# Fitting a Minibinder to the Ferric Uptake Regulation Protein

The binder covers a mostly helical surface of the ferric uptake regulation protein from Gammaproteobacteria. Exposed tyrosines and prolines offer places for nonpolar packing, and charged side chains lie around them.

Target sequence: MQANIQSLLEQAQQMCETRGARFTITRKKVLELMLKHGGAISAYDLLDKLKETDTAAKPPTVYRALDFLLEQHFIHRVESQNAFIACNDFSDTHQLQLFICEKCQEVQEIHSPQIQQSLNDQARLNDFQIKTQTVEARGLCHHCRVD

Starting minibinder, 94 residues: DEEEEEEEDRMSSIERFRRLQRRFRGARTPADVRALFRRRLRFARRRFERQMREARERGASRRAYRRIFKEFEYMKEFLLELMYEQLEEIAAAQ

A model of the two together, with the target as the first chain:
């Protein structure tokens, strides 16, 4: 887990250098906290975690970092939870596949090469270049669909 | 301004941050900055009161109430920091 996170942070730093984007210490720390969390996390929970090492951190500090990370496609917004989730793969073609329960708001990340391939096939058929792709499916989780 | 308040309630948190930051940066005098802060604090308080009322009506858990309180306190600190940052910018530009 920790070794994979360091590799992702190094990749993000290299990608920012290539893009001409500034990957500051604070932006890196926020991404690190999100990767360590592993699921969806709110801005105010991120602020609490950031204050553990930067007691002067304030809400705009976190939002500026989140705004940058969204722009770089290192994180994704989870609208139903007013929260954010870090991507586990920062390649040029980013894929995020989520199941969102409309009742309890649980977010499940899935990894389906078949879904990815279908989108890539459609892009090729339509002469479209995919830069990033995000699939969100809303429904009911196992616990909620029998109630 | 009920329409503006309702529009902001429908926004995501990142969209609301972007809009608030732009509005504070557009306030050109200390008086305008403080007036904006007071207006936005009123919006935040009314949103908080509505969320508390809705939580009571649905019989929400103690955890849900704590989340509503925490989000309101966070928004107050957020508005204060945006205000102070813009007041400092105005002072530095003179």

Binder helix 2 lies against target Tyr63, Arg64 and Asp67, while helix 4 runs across target Tyr44, Pro59 and Pro60. Every structure and every effect on binding here comes from computational prediction rather than measurement. Each round edits the baseline, meaning the best binder design so far.

## The aromatic surface and its charged rim

Problem 1: Could F17A, R18L and L82N together boost affinity for the target?

Solution: No, predicted binding falls sharply. In the baseline, binder Phe17 rests against target Pro60, Tyr63 and Arg64, and neighboring Arg18 forms a salt bridge with target Asp67. Leu82, on helix 4, touches target Pro60. The variant cannot be placed reliably, so its contacts are unknown. Giving up nonpolar packing and a charge pair at once may explain the loss, but no single edit can be blamed.

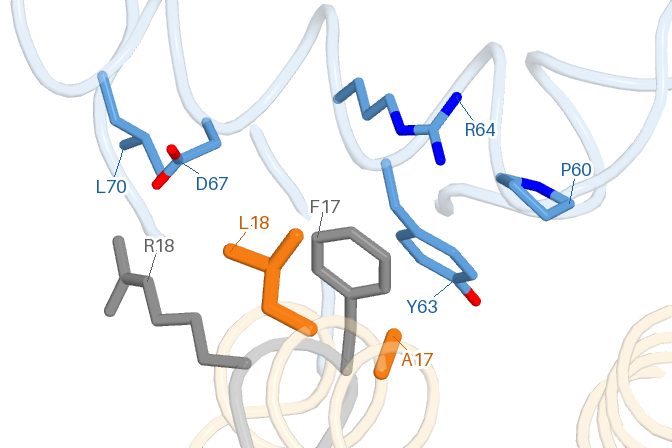
F17A and R18L near target Pro60, Tyr63, Arg64 and Asp67, with old side chains gray, new ones orange and target residues blue. Here and below, any dashes link polar atoms that lie close in one sampled model; some don't hold up in repeat predictions, and the text doesn't count them.

Problem 2: K70H would impair recognition of the target. True?

Solution: True, recognition is predicted to suffer badly. On helix 4, Lys70 lies along target Tyr44 and pairs with target Asp45 and Asp48. Histidine still touches Tyr44 and adds a hydrogen bond to it, but the salt bridges vanish. Binder Glu71 also loses target Tyr44, and binder Tyr74 loses target Ala43. A shorter, mostly neutral ring probably suits this acidic rim poorly.

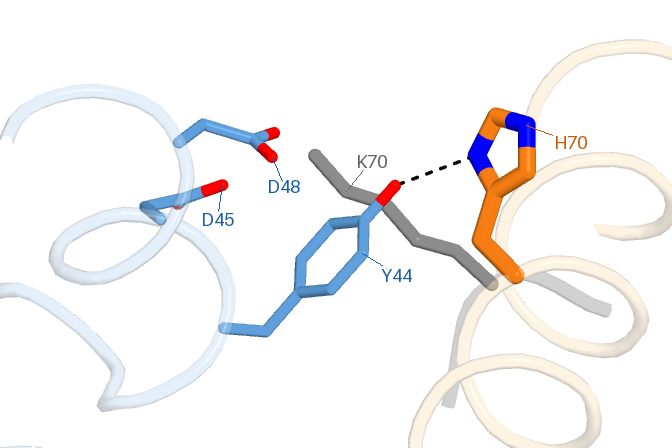
K70H beside target Tyr44, Asp45 and Asp48.

Problem 3: Could F17Y, R66E and Y74F weaken the interaction?

Solution: Unlikely; it is expected to stay similar, and the starting design remains the baseline. On helix 4, Phe74 keeps the tyrosine's contacts with target Ala43, Tyr44, Leu47, Pro59 and Tyr63, suggesting that the hydroxyl is dispensable. Binder Tyr17 holds target Tyr63 and Arg64 but leaves Pro60, while binder position 66 has no lasting contact in either form. The hydrogen bond from binder Gln21 to target Arg64 disappears, as does the bridge from binder Lys70 to target Asp45. Binder Arg25 no longer sits near the like charge of target Arg64, which may compensate.

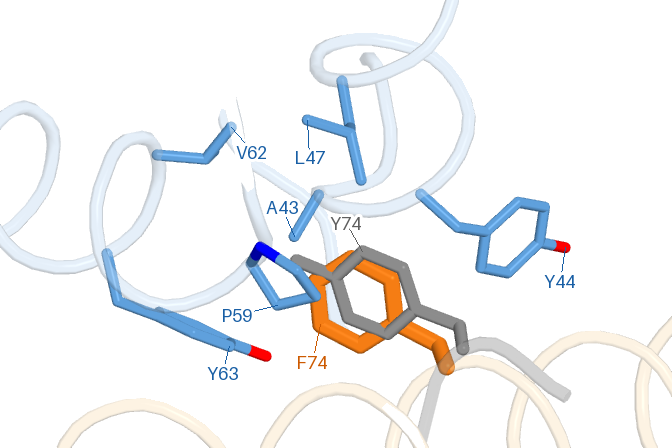
Y74F among target Ala43, Tyr44, Leu47, Pro59 and Tyr63.

Problem 4: Would a variant with S13L and Y74F outcompete the baseline?

Solution: Yes, it is predicted to, and both edits carry forward. On helix 2, Ser13 touches target Tyr63 and hydrogen-bonds to target Asn82, whereas leucine only grazes Asn82. Binder Phe74 stays in its nonpolar patch but loses target Tyr63. Binder Phe17 also loses target Pro60 and Arg64, and binder Lys70 its bridge to target Asp45. These losses do not explain the gain, and neither edit can take sole credit.

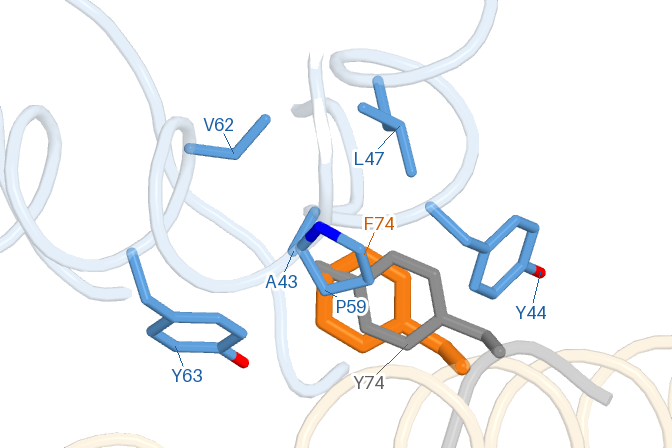
Y74F with target Ala43, Tyr44, Leu47, Pro59, Val62 and Tyr63.

## Polar side chains along the edges

Problem 5: Does Q21D cost us anything in binding?

Solution: No cost; predicted binding holds. Gln21, on helix 2, hydrogen-bonds to target Arg64. Aspartate turns that link into a salt bridge and also touches target Tyr63. The price of stripping water from the charges may offset their attraction. The baseline keeps glutamine.

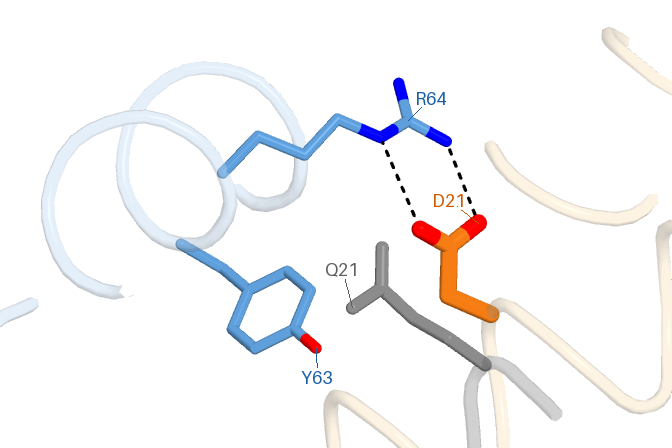
Q21D next to target Tyr63 and Arg64.

Problem 6: Could R67Q boost the binder's affinity?

Solution: No, it is expected to reduce binding. Arg67, on helix 4, rests against target Tyr44, which the shorter glutamine hardly reaches. A long, positive side chain may be more useful beside this ring and its acidic neighbors, and arginine stays.

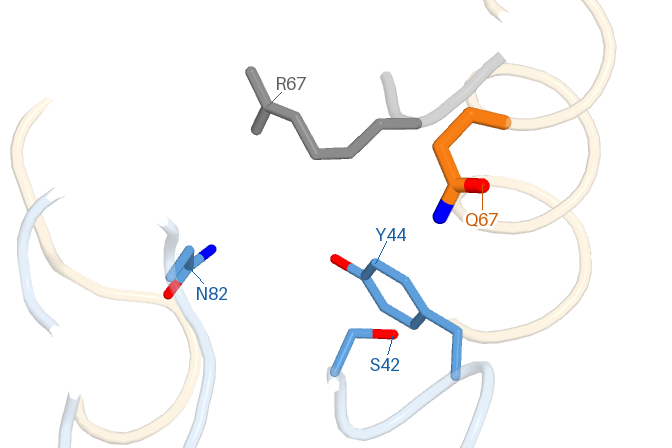
R67Q near target Ser42, Tyr44 and Asn82.

Problem 7: R18K would impair recognition of the target. True?

Solution: True, modelled recognition is impaired. Binder Arg18 lies against target Asp67 and forms a salt bridge with it, though close to the positive target Arg77. Lysine keeps the bridge, avoids that like charge and touches target Tyr63, but binder Gln21 loses its hydrogen bond to target Arg64. Charge alone seems insufficient; arginine's broad, flat tip may support the local geometry better.

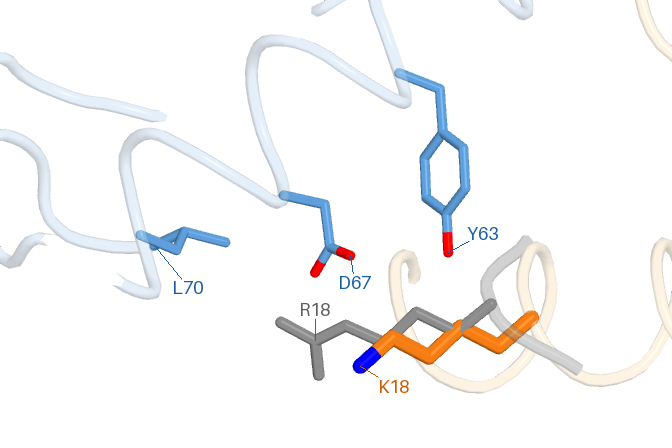
R18K beside target Tyr63, Asp67 and Leu70.

## The proline pair and target Tyr63

Problem 8: Could F74Y, F78Y and L82H weaken the interaction?

Solution: Yes, they are predicted to weaken it greatly. All three sit on helix 4. In the baseline, Phe74 nestles among target Ala43, Tyr44, Leu47 and Pro59. Binder Phe78 covers target Pro59, Pro60 and Tyr63, and binder Leu82 brushes target Pro60 and Arg64. The variant has no dependable bound arrangement. Added polarity over this nonpolar patch is a plausible cause, although earlier designs accommodate Tyr74.

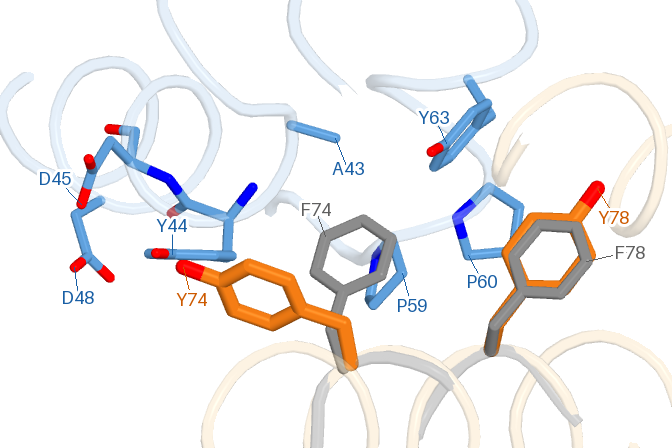
F74Y and F78Y, with the variant laid onto the earlier design's pose, near target Tyr44, Pro59, Pro60 and Tyr63.

Problem 9: Would the F17M variant outcompete the baseline?

Solution: Yes, the prediction says it would, and it becomes the baseline. Both side chains reach from helix 2 to target Tyr63, but with methionine a salt bridge appears between binder Glu15 and target Arg77. A flexible nonpolar chain may preserve the packing while letting the helix settle more favorably.

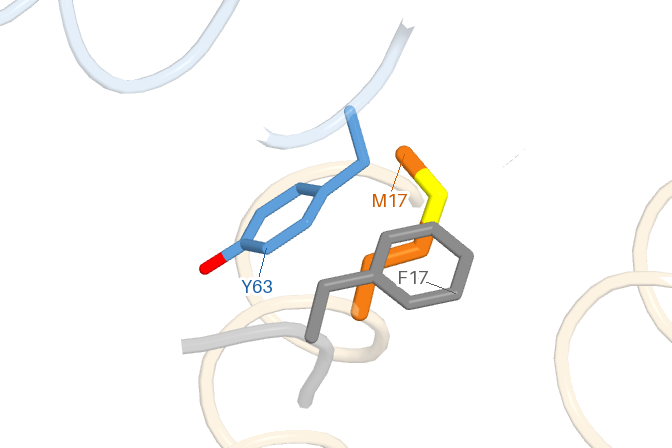
F17M against target Tyr63.

## The flanks around target Tyr44 and Asn82

Problem 10: Does Y65F cost us any binding?

Solution: No, computed binding holds level. Neither ring at this helix 4 position makes lasting contact with the target, so the hydroxyl probably matters little to the interface. The edit is not retained.

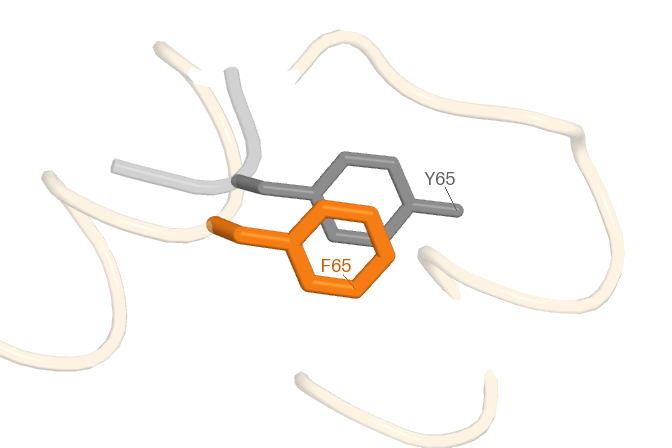
Y65F, with no target residue close enough to be drawn.

Problem 11: Could R19Y, R66Y and E71N boost affinity?

Solution: Yes, predicted binding improves, and all three join the baseline. Position 19, on helix 2, has no steady target partner before or after. On helix 4, Tyr66 skims target Tyr44, where arginine makes no stable contact. Binder Asn71 keeps glutamate's packing against that ring but loses its hydrogen bond to target Asn82. Binder Arg63 now meets target Gln105. The surroundings of target Tyr44 may fit better, but this round cannot tell us which edit helps.

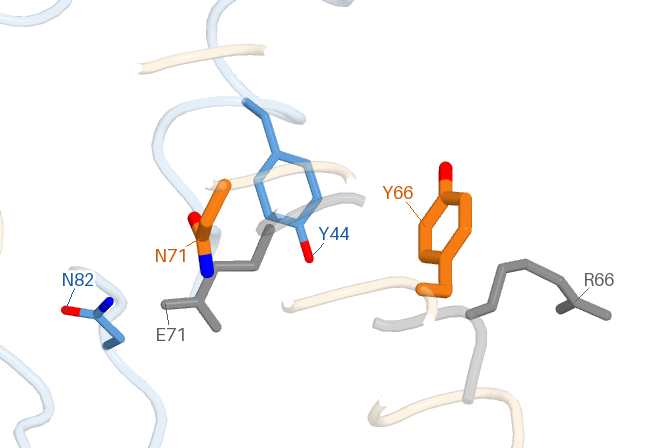
E71N and R66Y near target Tyr44 and Asn82.

Problem 12: L13I with R18Y would impair recognition. True?

Solution: True, and the predicted loss is large. Binder Ile13 keeps leucine's contact with target Asn82 and adds target Phe84. Binder Tyr18 still lies against target Tyr63 and gains a backbone hydrogen bond with it, but cannot replace arginine's salt bridge to target Asp67. Binder Gln21 also lets go of target Tyr63 and Arg64. Those losses plausibly outweigh the gains, including a bridge from binder Glu77 to target Lys51, though neither edit is tested alone.

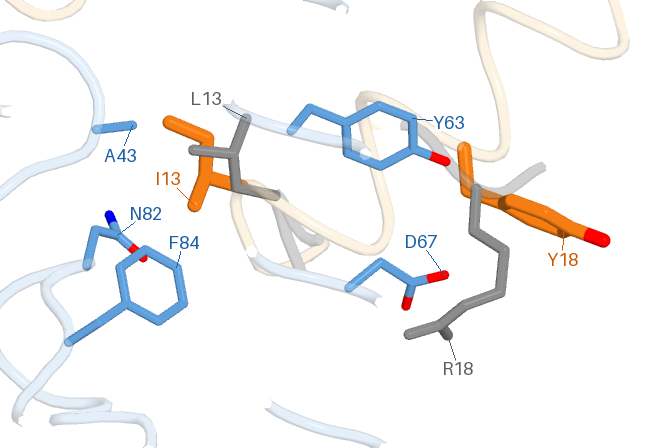
R18Y and L13I near target Tyr63, Asp67, Asn82 and Phe84.

Problem 13: Could R67K weaken the interaction?

Solution: Unlikely; it is expected to stay similar. In this baseline, binder Arg67 only brushes target Tyr44 and Gln105, and lysine instead hydrogen-bonds to target Gln81. Unlike glutamine, lysine preserves the charge and most of the reach, which may be why it is tolerated. The baseline is unchanged.

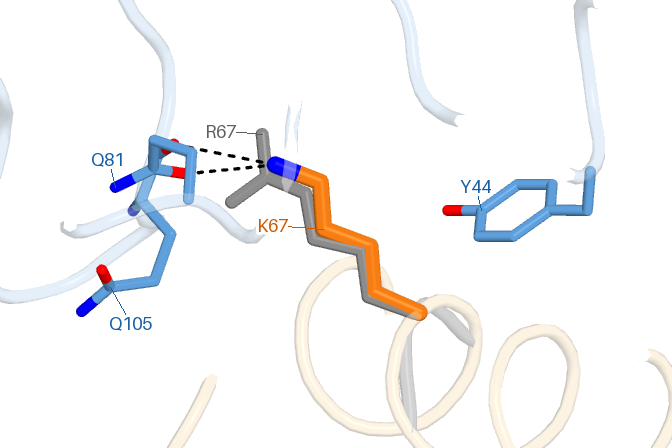
R67K, with the old binder laid onto the new pose, near target Tyr44, Gln81 and Gln105.

## The charged border of the interface

Problem 14: Would the K70R variant outcompete the baseline?

Solution: Plausibly not; they are evenly matched in the prediction, so lysine stays. By now, binder Lys70 rests on target Tyr44 without its original salt bridges. Arginine keeps that packing and restores the bridge to target Asp48. As with Q21D, an extra charge pair brings no clear advantage.

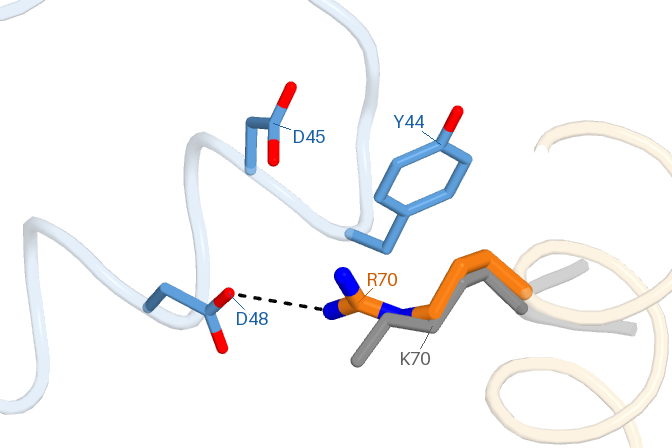
K70R beside target Tyr44, Asp45 and Asp48.

Problem 15: Do K70R and F72Y together cost us anything?

Solution: No cost; modelled binding holds. Binder Arg70 again adds a bridge to target Asp48 while lying on target Tyr44. Position 72, also on helix 4, has no persistent target contact with either ring, consistent with a result like that of K70R alone. Neither edit carries forward.

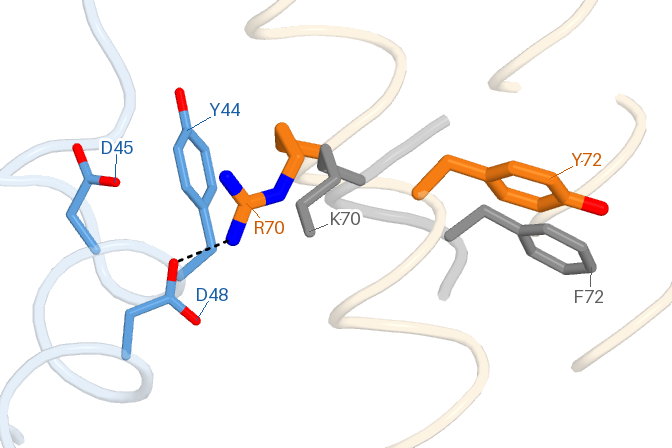
K70R and F72Y with target Tyr44, Asp45 and Asp48.

Problem 16: Could L13N, R18L and E77Y boost affinity?

Solution: No, expected binding drops steeply. Binder Asn13 adds a hydrogen bond to the existing contact with target Asn82. On helix 4, Tyr77 keeps glutamate's contact with target Pro59, reaches target Leu47 and hydrogen-bonds to target Lys51, while binder Phe74 regains target Tyr63. However, binder Leu18 puts a nonpolar group against target Asp67 in place of the salt bridge. Binder positions 18 and 21 both leave target Tyr63, and binder Asn71 leaves target Tyr44. Losing Arg18 is a likely contributor, though this round does not isolate it.

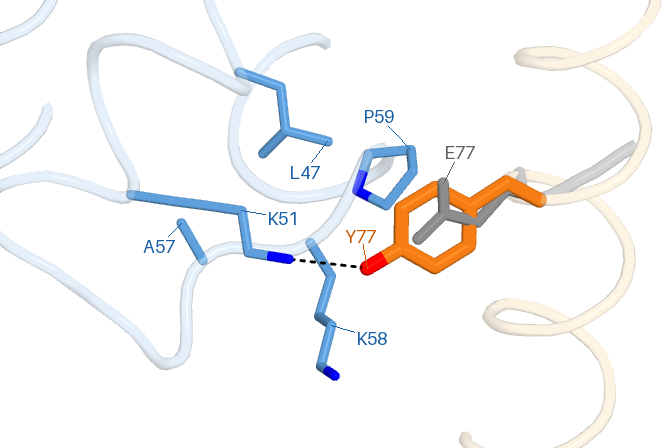
E77Y, with the old binder laid onto the new pose, near target Leu47, Lys51, Lys58 and Pro59.

Problem 17: R63A would impair recognition of the target. True?

Solution: Not true; predicted recognition stays steady. Binder Arg63, on helix 4, leans on target Gln105, and the much shorter alanine makes no lasting contact. That peripheral touch appears to contribute little. The baseline keeps arginine.

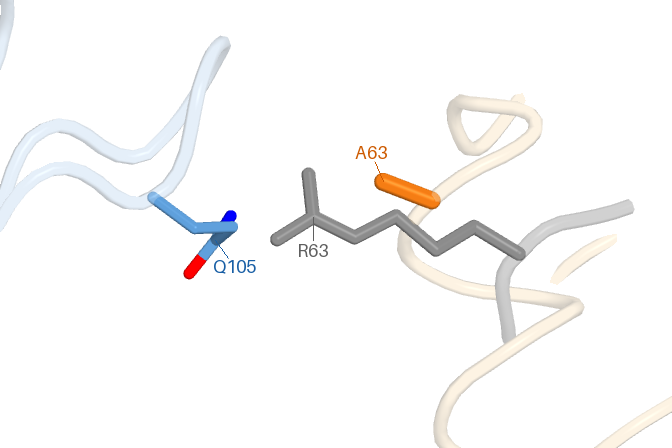
R63A near target Gln105.

## The whole interface

The best design comes from round 11 and carries S13L, F17M, R19Y, R66Y, E71N and Y74F. It is predicted to bind far better than the starting design, with a confidently modelled interface.

Final sequence: DEEEEEEEDRMSLIERMRYLQRRFRGARTPADVRALFRRRLRFARRRFERQMREARERGASRRAYYRIFKNFEFMKEFLLELMYEQLEEIAAAQ

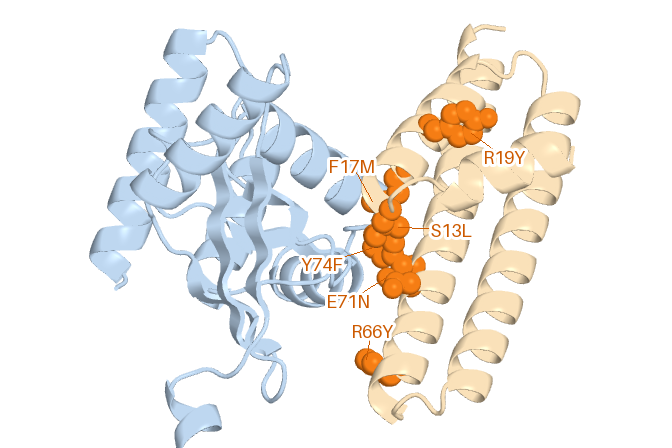
The final complex, with the target pale blue, the binder pale orange and side chains that differ from the start as orange spheres.

The predictions favor a nonpolar center. On helix 4, Phe74 fits among target Ala43, Tyr44, Leu47, Pro59 and Val62, while binder Phe78 covers the target's proline pair and Tyr63. On helix 2, Ile14, which is never varied, meets target Tyr63, Leu70, Arg77 and Phe84. Methionine is preferred to phenylalanine at binder position 17.

Around that center, they favor binder Arg18 facing target Asp67, glutamine or aspartate at binder position 21 facing target Arg64, and lysine or arginine at binder positions 67 and 70. Binder positions 63, 65 and 72 tolerate the substitutions tried, and extra salt bridges do not reliably help.

The predictions argue against glutamine at binder position 67, histidine at 70, and adding polarity at 74, 78 and 82 together. Most consistently, they argue against replacing binder Arg18: every variant lacking it fares worse, even the one that keeps its charge.